Researcher: The site on RelE, the mRNA-degrading endonuclease of a Streptosporangiaceae RelBE toxin-antitoxin system, mixes greasy and charged side chains across helices and strands. How does a nanobody cover the hydrocarbon without stranding the charges away from water?

The target is: MSEYERAPFELVVGAAARRAISDKLPADIAVGAVEFITSALLENPYRVGKELHEPLTGVHSARLMRDWRILYEIHDEQEPREVHILDIRHRADAYQRR

The starting nanobody, numbered sequentially rather than by an antibody scheme, is: QVQLVESGGGLVQAGGSLRLSCAASGLTDDILWIGWFRQAPGKEREFVAAILWAGVIFYADSVKGRFTISRDNSKNTQYLQMNSLKPEDTAVYYCAADSKYYSRRSPRADYWGQGTQVTVSS

Modeller: Each mutant tests that balance against the parent sequence, the best design so far. All structures and outcomes here are computed predictions, not laboratory measurements.

Researcher: Tell me what histidine in place of the binder's Phe58 does to affinity.

Modeller: It raises predicted affinity greatly, and this mutant becomes the parent sequence. Either ring at this CDR2 position rests against target Thr38. Binder Tyr101 gains a hydrogen bond to target Glu10, which loses its salt bridge to binder Arg108. A more polar ring may suit threonine, though that hardly explains so large a gain.

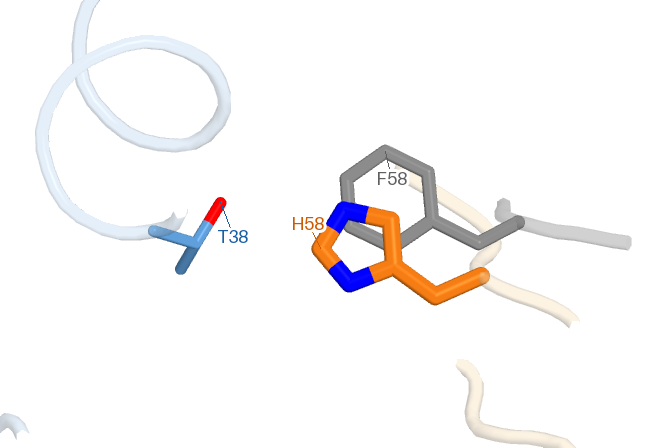
Histidine in place of Phe58 near target Thr38, with the old side chain gray, the new one orange and target residues blue. Here and below, any dashes link polar atoms that lie close in one sampled model; only those that persist from model to model count as bonds in the text.

Researcher: Is it true that tryptophan in place of Tyr102, with isoleucine in place of Arg108, leaves binding unaffected?

Modeller: No, predicted binding drops, so neither CDR3 mutation stays. Tryptophan preserves tyrosine's backbone hydrogen bond to target Leu11, but isoleucine forfeits arginine's salt bridge, which in this parent is with target Glu82. That loss may be responsible, though the mutations are not separated.

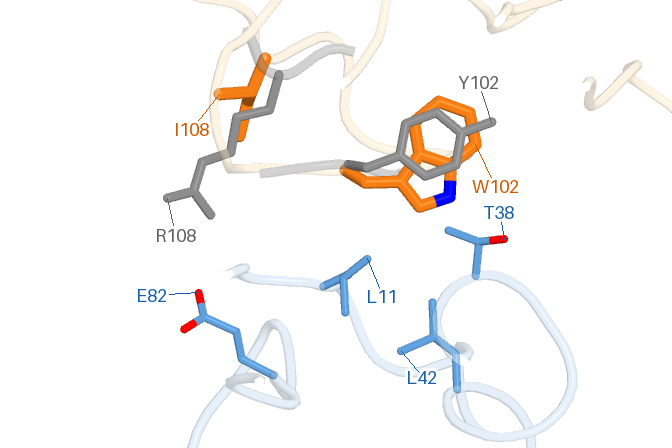
Tryptophan in place of Tyr102 and isoleucine in place of Arg108, with target Leu11, Thr38 and Glu82.

Researcher: Up, down or flat: binding with aspartate in place of Lys100 and glutamate in place of Arg105?

Modeller: Far down in the prediction. In the parent's CDR3, Lys100 pairs backbones with target Val13, and Arg105 touches target Pro8. The mutant has no reliable placement, perhaps because two charge reversals bring repulsion from target Glu10 and Glu82.

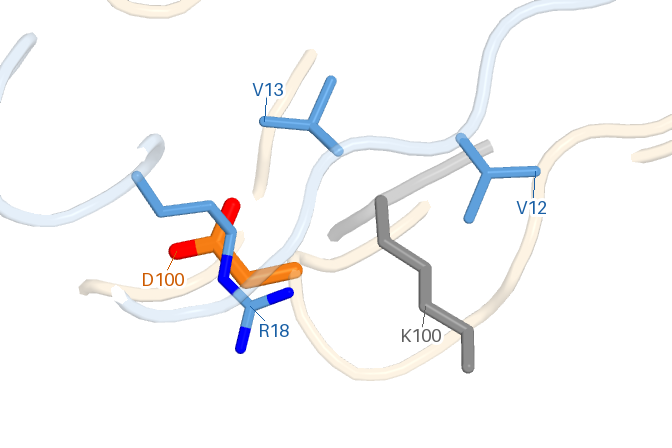
Aspartate in place of Lys100, overlaid on the parent's pose, with target Val12, Val13 and Arg18.

Researcher: Would glycine in place of Ala54 be worth keeping?

Modeller: Yes, predicted binding improves, and it joins the parent sequence. Alanine contacts target Ala30 and Val31, whereas glycine only grazes Val31. Neighbouring binder Trp53 trades target Val13 and Arg18 for Ala30, suggesting that removing the methyl lets CDR2 settle differently against the helix.

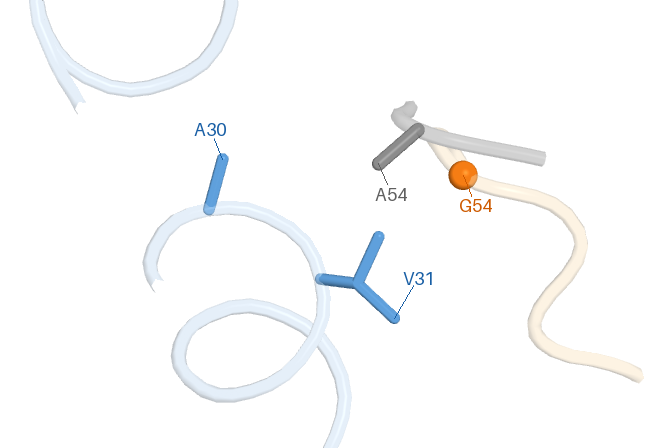
Glycine in place of Ala54, with target Ala30 and Val31.

Researcher: What consequence do serine in place of Gly54 and leucine in place of Arg104 have?

Modeller: Modelled binding becomes much weaker, with no trustworthy pose. Leucine cannot reproduce the CDR3 arginine's hydrogen bond to the backbone of target Thr38, and serine adds bulk near target Val31. Either could contribute.

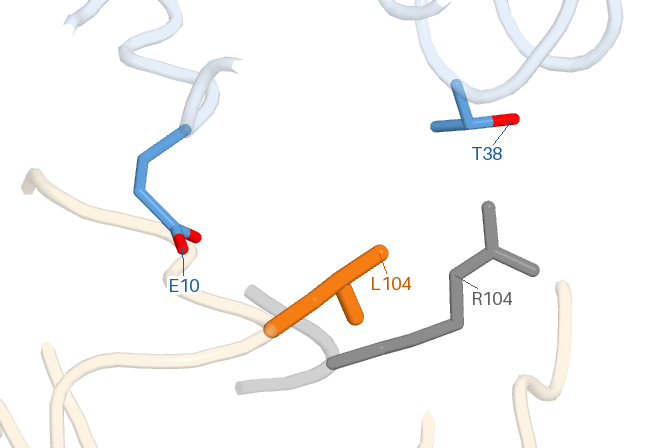
Leucine in place of Arg104, with target Glu10 and Thr38.

Researcher: Tell me what phenylalanine in place of Leu52 and isoleucine in place of Ser106 do to affinity.

Modeller: They lower predicted affinity sharply. Phenylalanine retains leucine's contacts with target Val34 and Thr38, but isoleucine swaps the CDR3 serine's hydrogen bond to target Glu10 for contact with Pro8. The binder shifts, and its Lys100 loses the backbone pairing. Neither mutation can be blamed alone.

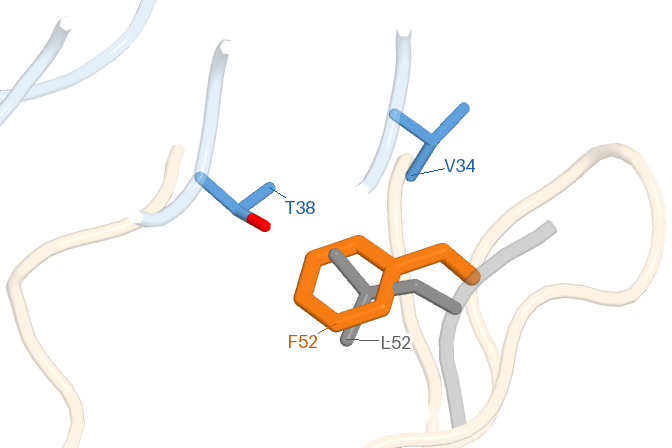
Phenylalanine in place of Leu52, with target Val34 and Thr38.

Researcher: Is binding unaffected by isoleucine in place of Leu32 plus arginine in place of Trp53?

Modeller: No, it is predicted to drop steeply, and the placement becomes uncertain. The parent's Leu32, in CDR1, only brushes target Leu11 and Val13, while its Trp53 covers target Ile21, Ser22, Ala30 and Val34. That mostly nonpolar patch plausibly disfavors arginine, but isoleucine may matter too.

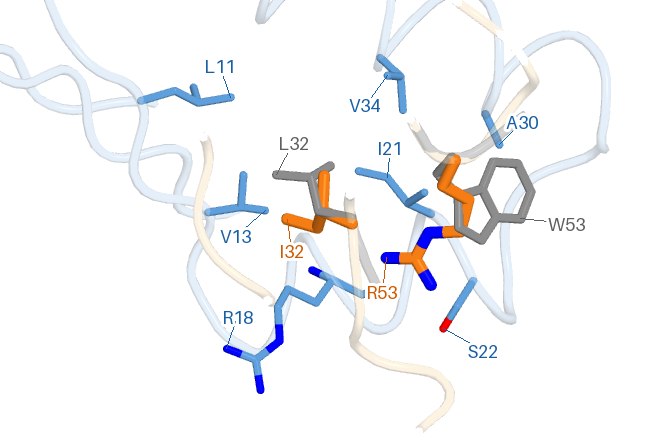
Arginine in place of Trp53 and isoleucine in place of Leu32, overlaid on the parent's pose, with target Leu11, Val13, Ile21 and Val34.

Researcher: Up, down or flat with methionine in place of Ser106?

Modeller: Far down, as modelled. Methionine touches target Pro8 instead of hydrogen bonding to Glu10. The binder moves, losing its His58 contact and Lys100 backbone pairing, so serine's small hydroxyl probably helps hold CDR3 in position.

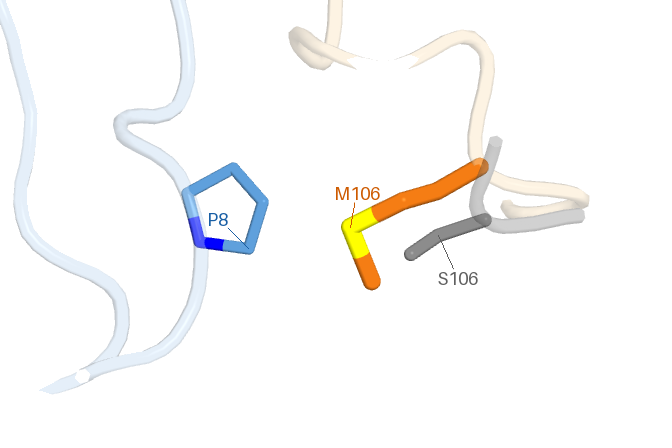
Methionine in place of Ser106 near target Pro8, with the parent overlaid on the new pose.

Researcher: Would threonine in place of Ser103 be worth adopting?

Modeller: No, predicted binding declines greatly. This CDR3 serine also hydrogen bonds to target Glu10, whereas threonine merely skims target Pro8, Phe9 and Leu42. A hydroxyl alone seems insufficient, and the added methyl may obstruct the required geometry.

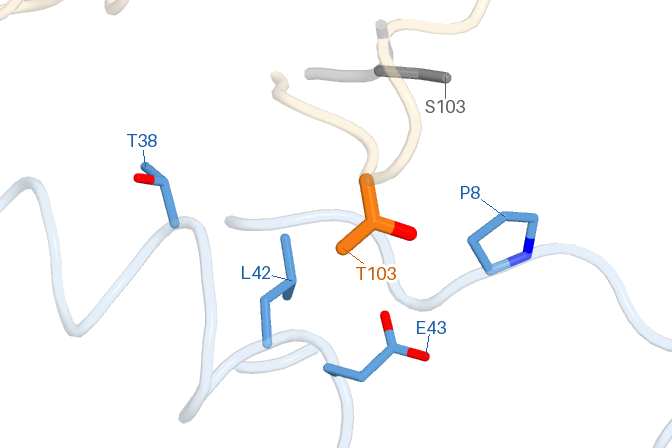
Threonine in place of Ser103, with target Pro8, Thr38 and Leu42 and the parent overlaid on the new pose.

Researcher: What follows from valine in place of Leu52 and tyrosine in place of Ser103?

Modeller: Much weaker computed binding. The shorter valine reaches target Val34 but no longer Thr38. Tyrosine lies against target Glu10 and Pro80 without serine's hydrogen bond, and binder Ser106 and Arg108 lose their bonds to the glutamates. Both the packing and the polar losses could matter.

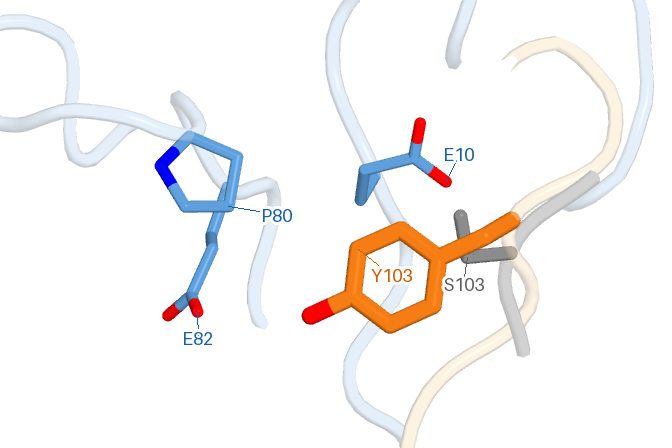
Tyrosine in place of Ser103, with target Glu10, Pro80 and Glu82.

Researcher: Tell me how arginine in place of Gly54 and tryptophan in place of Tyr101 affect affinity.

Modeller: They lower predicted affinity greatly, leaving no dependable pose. Tryptophan lacks the hydroxyl of the CDR3 tyrosine, which hydrogen bonds to target Glu10, and arginine may crowd target Val31. Their shares are unknown.

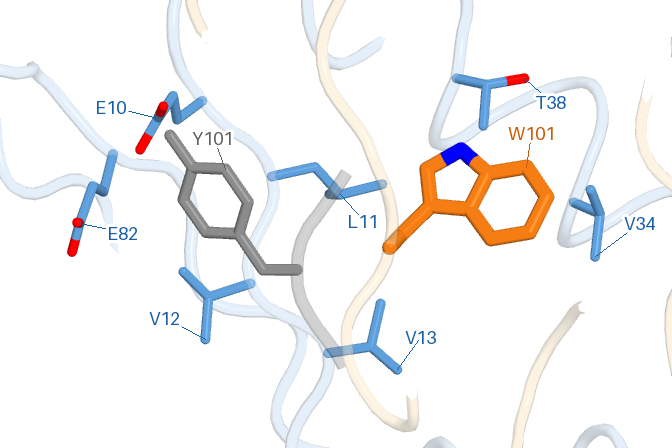
Tryptophan in place of Tyr101, with target Glu10, Leu11 and Val12.

Researcher: Is it true that asparagine in place of Asp29, with arginine in place of Tyr101, leaves binding unaffected?

Modeller: Yes, essentially unaffected in the prediction, so the parent sequence stands. Position 29, in CDR1, stays at the fringe near target Ser22. Arginine keeps contact with target Val12 and forms a salt bridge to Glu82, perhaps offsetting the hydrogen bonds to Glu10 lost from binder positions 101 and 103.

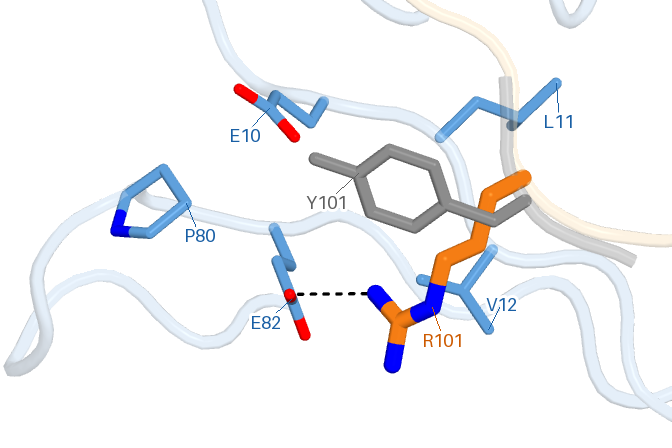
Arginine in place of Tyr101, with target Glu10, Val12 and Glu82.

Researcher: Up, down or flat with lysine in place of Gly54?

Modeller: Far down, by prediction. Lysine reaches target Ile21, Ala30 and Val31, but binder Trp53 leaves that alanine, and binder Ser103 loses its hydrogen bond. As with alanine at 54, a side chain seems to compete with the tryptophan for room.

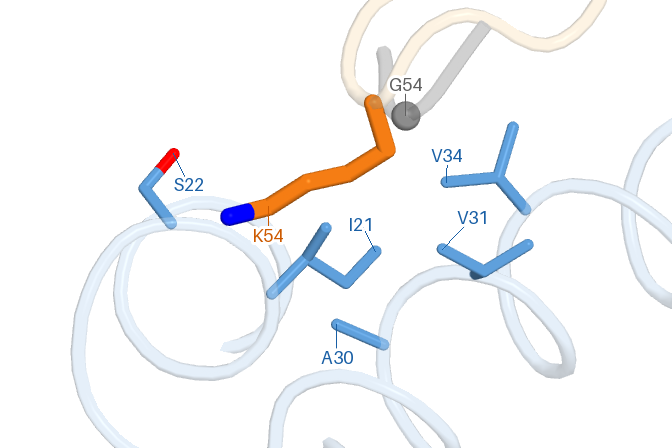
Lysine in place of Gly54, with target Ile21, Ala30 and Val31.

Researcher: Would tryptophan in place of Leu52 be worth keeping?

Modeller: No, expected binding declines steeply. Leucine fits against target Val34 and Thr38, while the mutant finds no convincing placement. The indole is probably too bulky there.

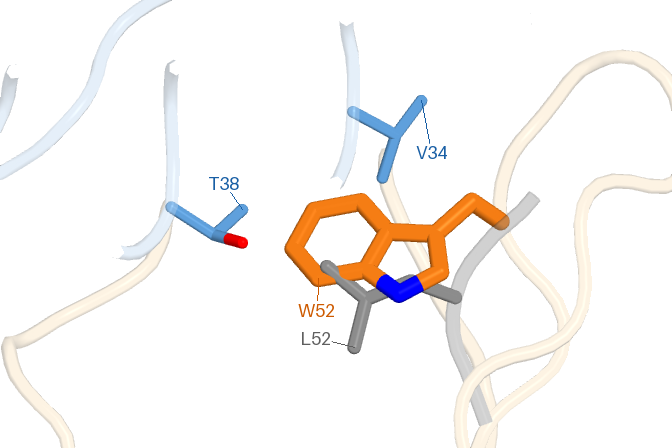
Tryptophan in place of Leu52, with target Val34 and Thr38.

Researcher: What consequence does isoleucine in place of Leu32 have by itself?

Modeller: Predicted binding becomes much weaker. Isoleucine meets target Val13 more fully than leucine, yet the binder shifts, losing its Lys100 backbone pairing and His58 contact. Branching next to the backbone may disturb how the loops sit.

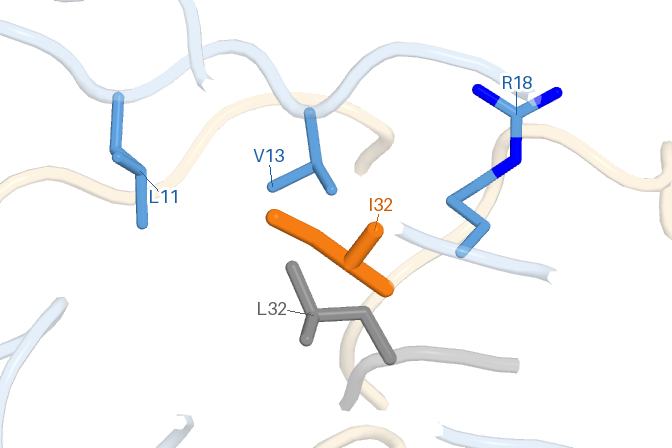
Isoleucine in place of Leu32, with target Leu11, Val13 and Arg18.

Researcher: Tell me what arginine in place of Tyr101 does alone.

Modeller: It lowers predicted affinity greatly. Tyrosine's contacts with target Glu10 and Val12 give way to an uncertain pose. Binder Asn29 may compensate in the earlier double mutant, but its contacts do not explain how.

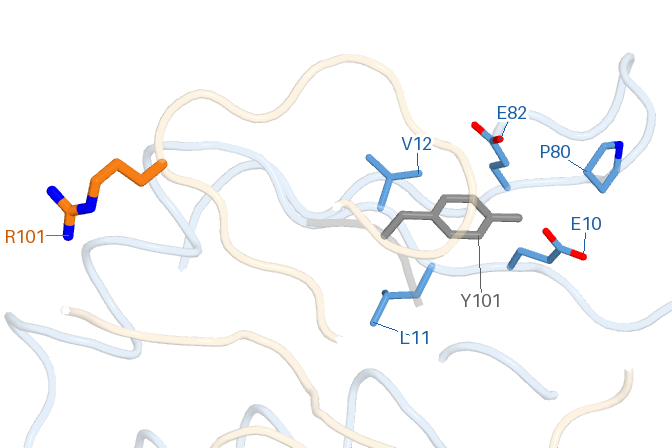
Arginine in place of Tyr101, overlaid on the parent's pose, with target Glu10, Val12 and Glu82.

Researcher: Does proline in place of Leu32 leave binding unaffected?

Modeller: No, modelled binding drops sharply. Proline makes no consistent target contact, binder Leu52 leaves target Thr38, and binder Trp53 leaves target Ala30. Taken with the isoleucine result, this suggests that leucine supports the loops despite its light target contact.

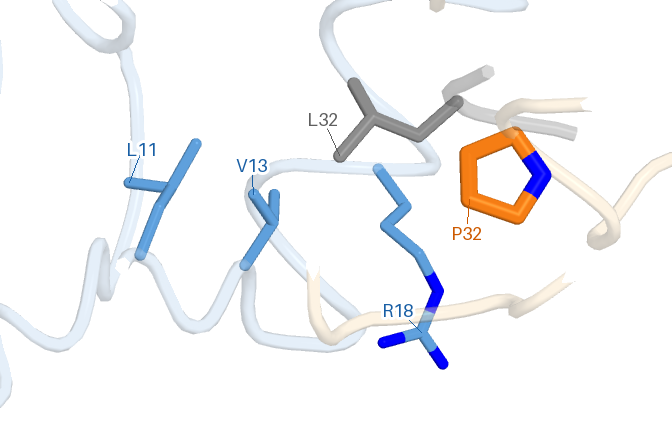
Proline in place of Leu32, with target Leu11, Val13 and Arg18.

Researcher: Up, down or flat with valine in place of the binder's Asp30 and isoleucine in place of Val56?

Modeller: Up, as predicted, and both are kept. In CDR1, valine exchanges aspartate's salt bridge to target Arg18 for contact with Ser22. In CDR2, isoleucine adds target Val31 to the existing Val34 and Glu35 contacts. Fuller nonpolar packing may explain the gain, but neither mutation is tested alone.

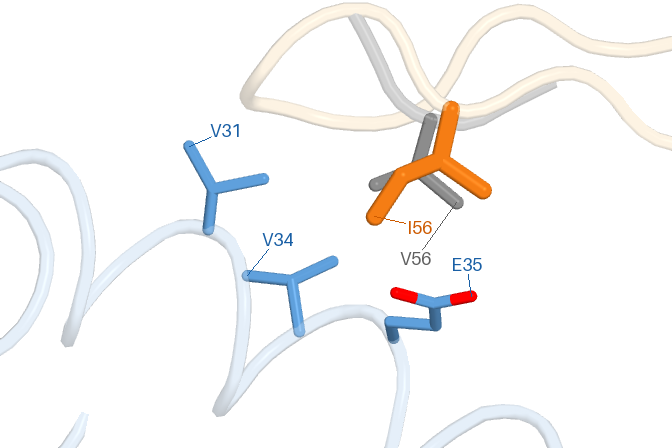
Isoleucine in place of Val56, with target Val31, Val34 and Glu35.

Researcher: Which design is best overall?

Modeller: That mutant, carrying Val30, Gly54, Ile56 and His58. It has a confidently modelled interface and is predicted to bind far better than the start.

Its sequence is: QVQLVESGGGLVQAGGSLRLSCAASGLTDVILWIGWFRQAPGKEREFVAAILWGGIIHYADSVKGRFTISRDNSKNTQYLQMNSLKPEDTAVYYCAADSKYYSRRSPRADYWGQGTQVTVSS

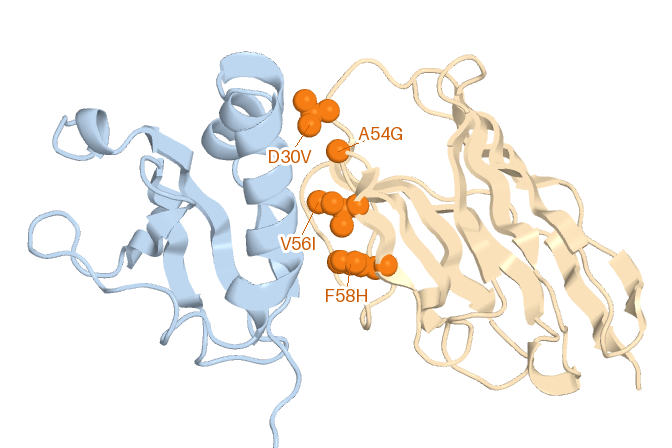
The final complex, with the target pale blue, the binder pale orange and side chains that differ from the start as orange spheres.

Researcher: So what does this target want from a binder?

Modeller: Against the target's helices, the predictions favor closely sized CDR2 residues: leucine at 52, tryptophan at 53, glycine leaving room at 54 and histidine at 58. Binder Ile56 and Val30 are favored as a pair, and Leu32 is best retained.

Along the strands, they favor binder Lys100 and Tyr102 pairing backbones with target Val13 and Leu11. The hydroxyls of binder Tyr101, Ser103 and Ser106 satisfy target Glu10, and binder Arg108 balances target Glu82.

They argue against adding a side chain at binder position 54, resizing 52, enlarging either serine or, judging from one double mutant, turning CDR3's positive charges negative. An extra contact seldom appears to repay disturbing those hydrogen bonds.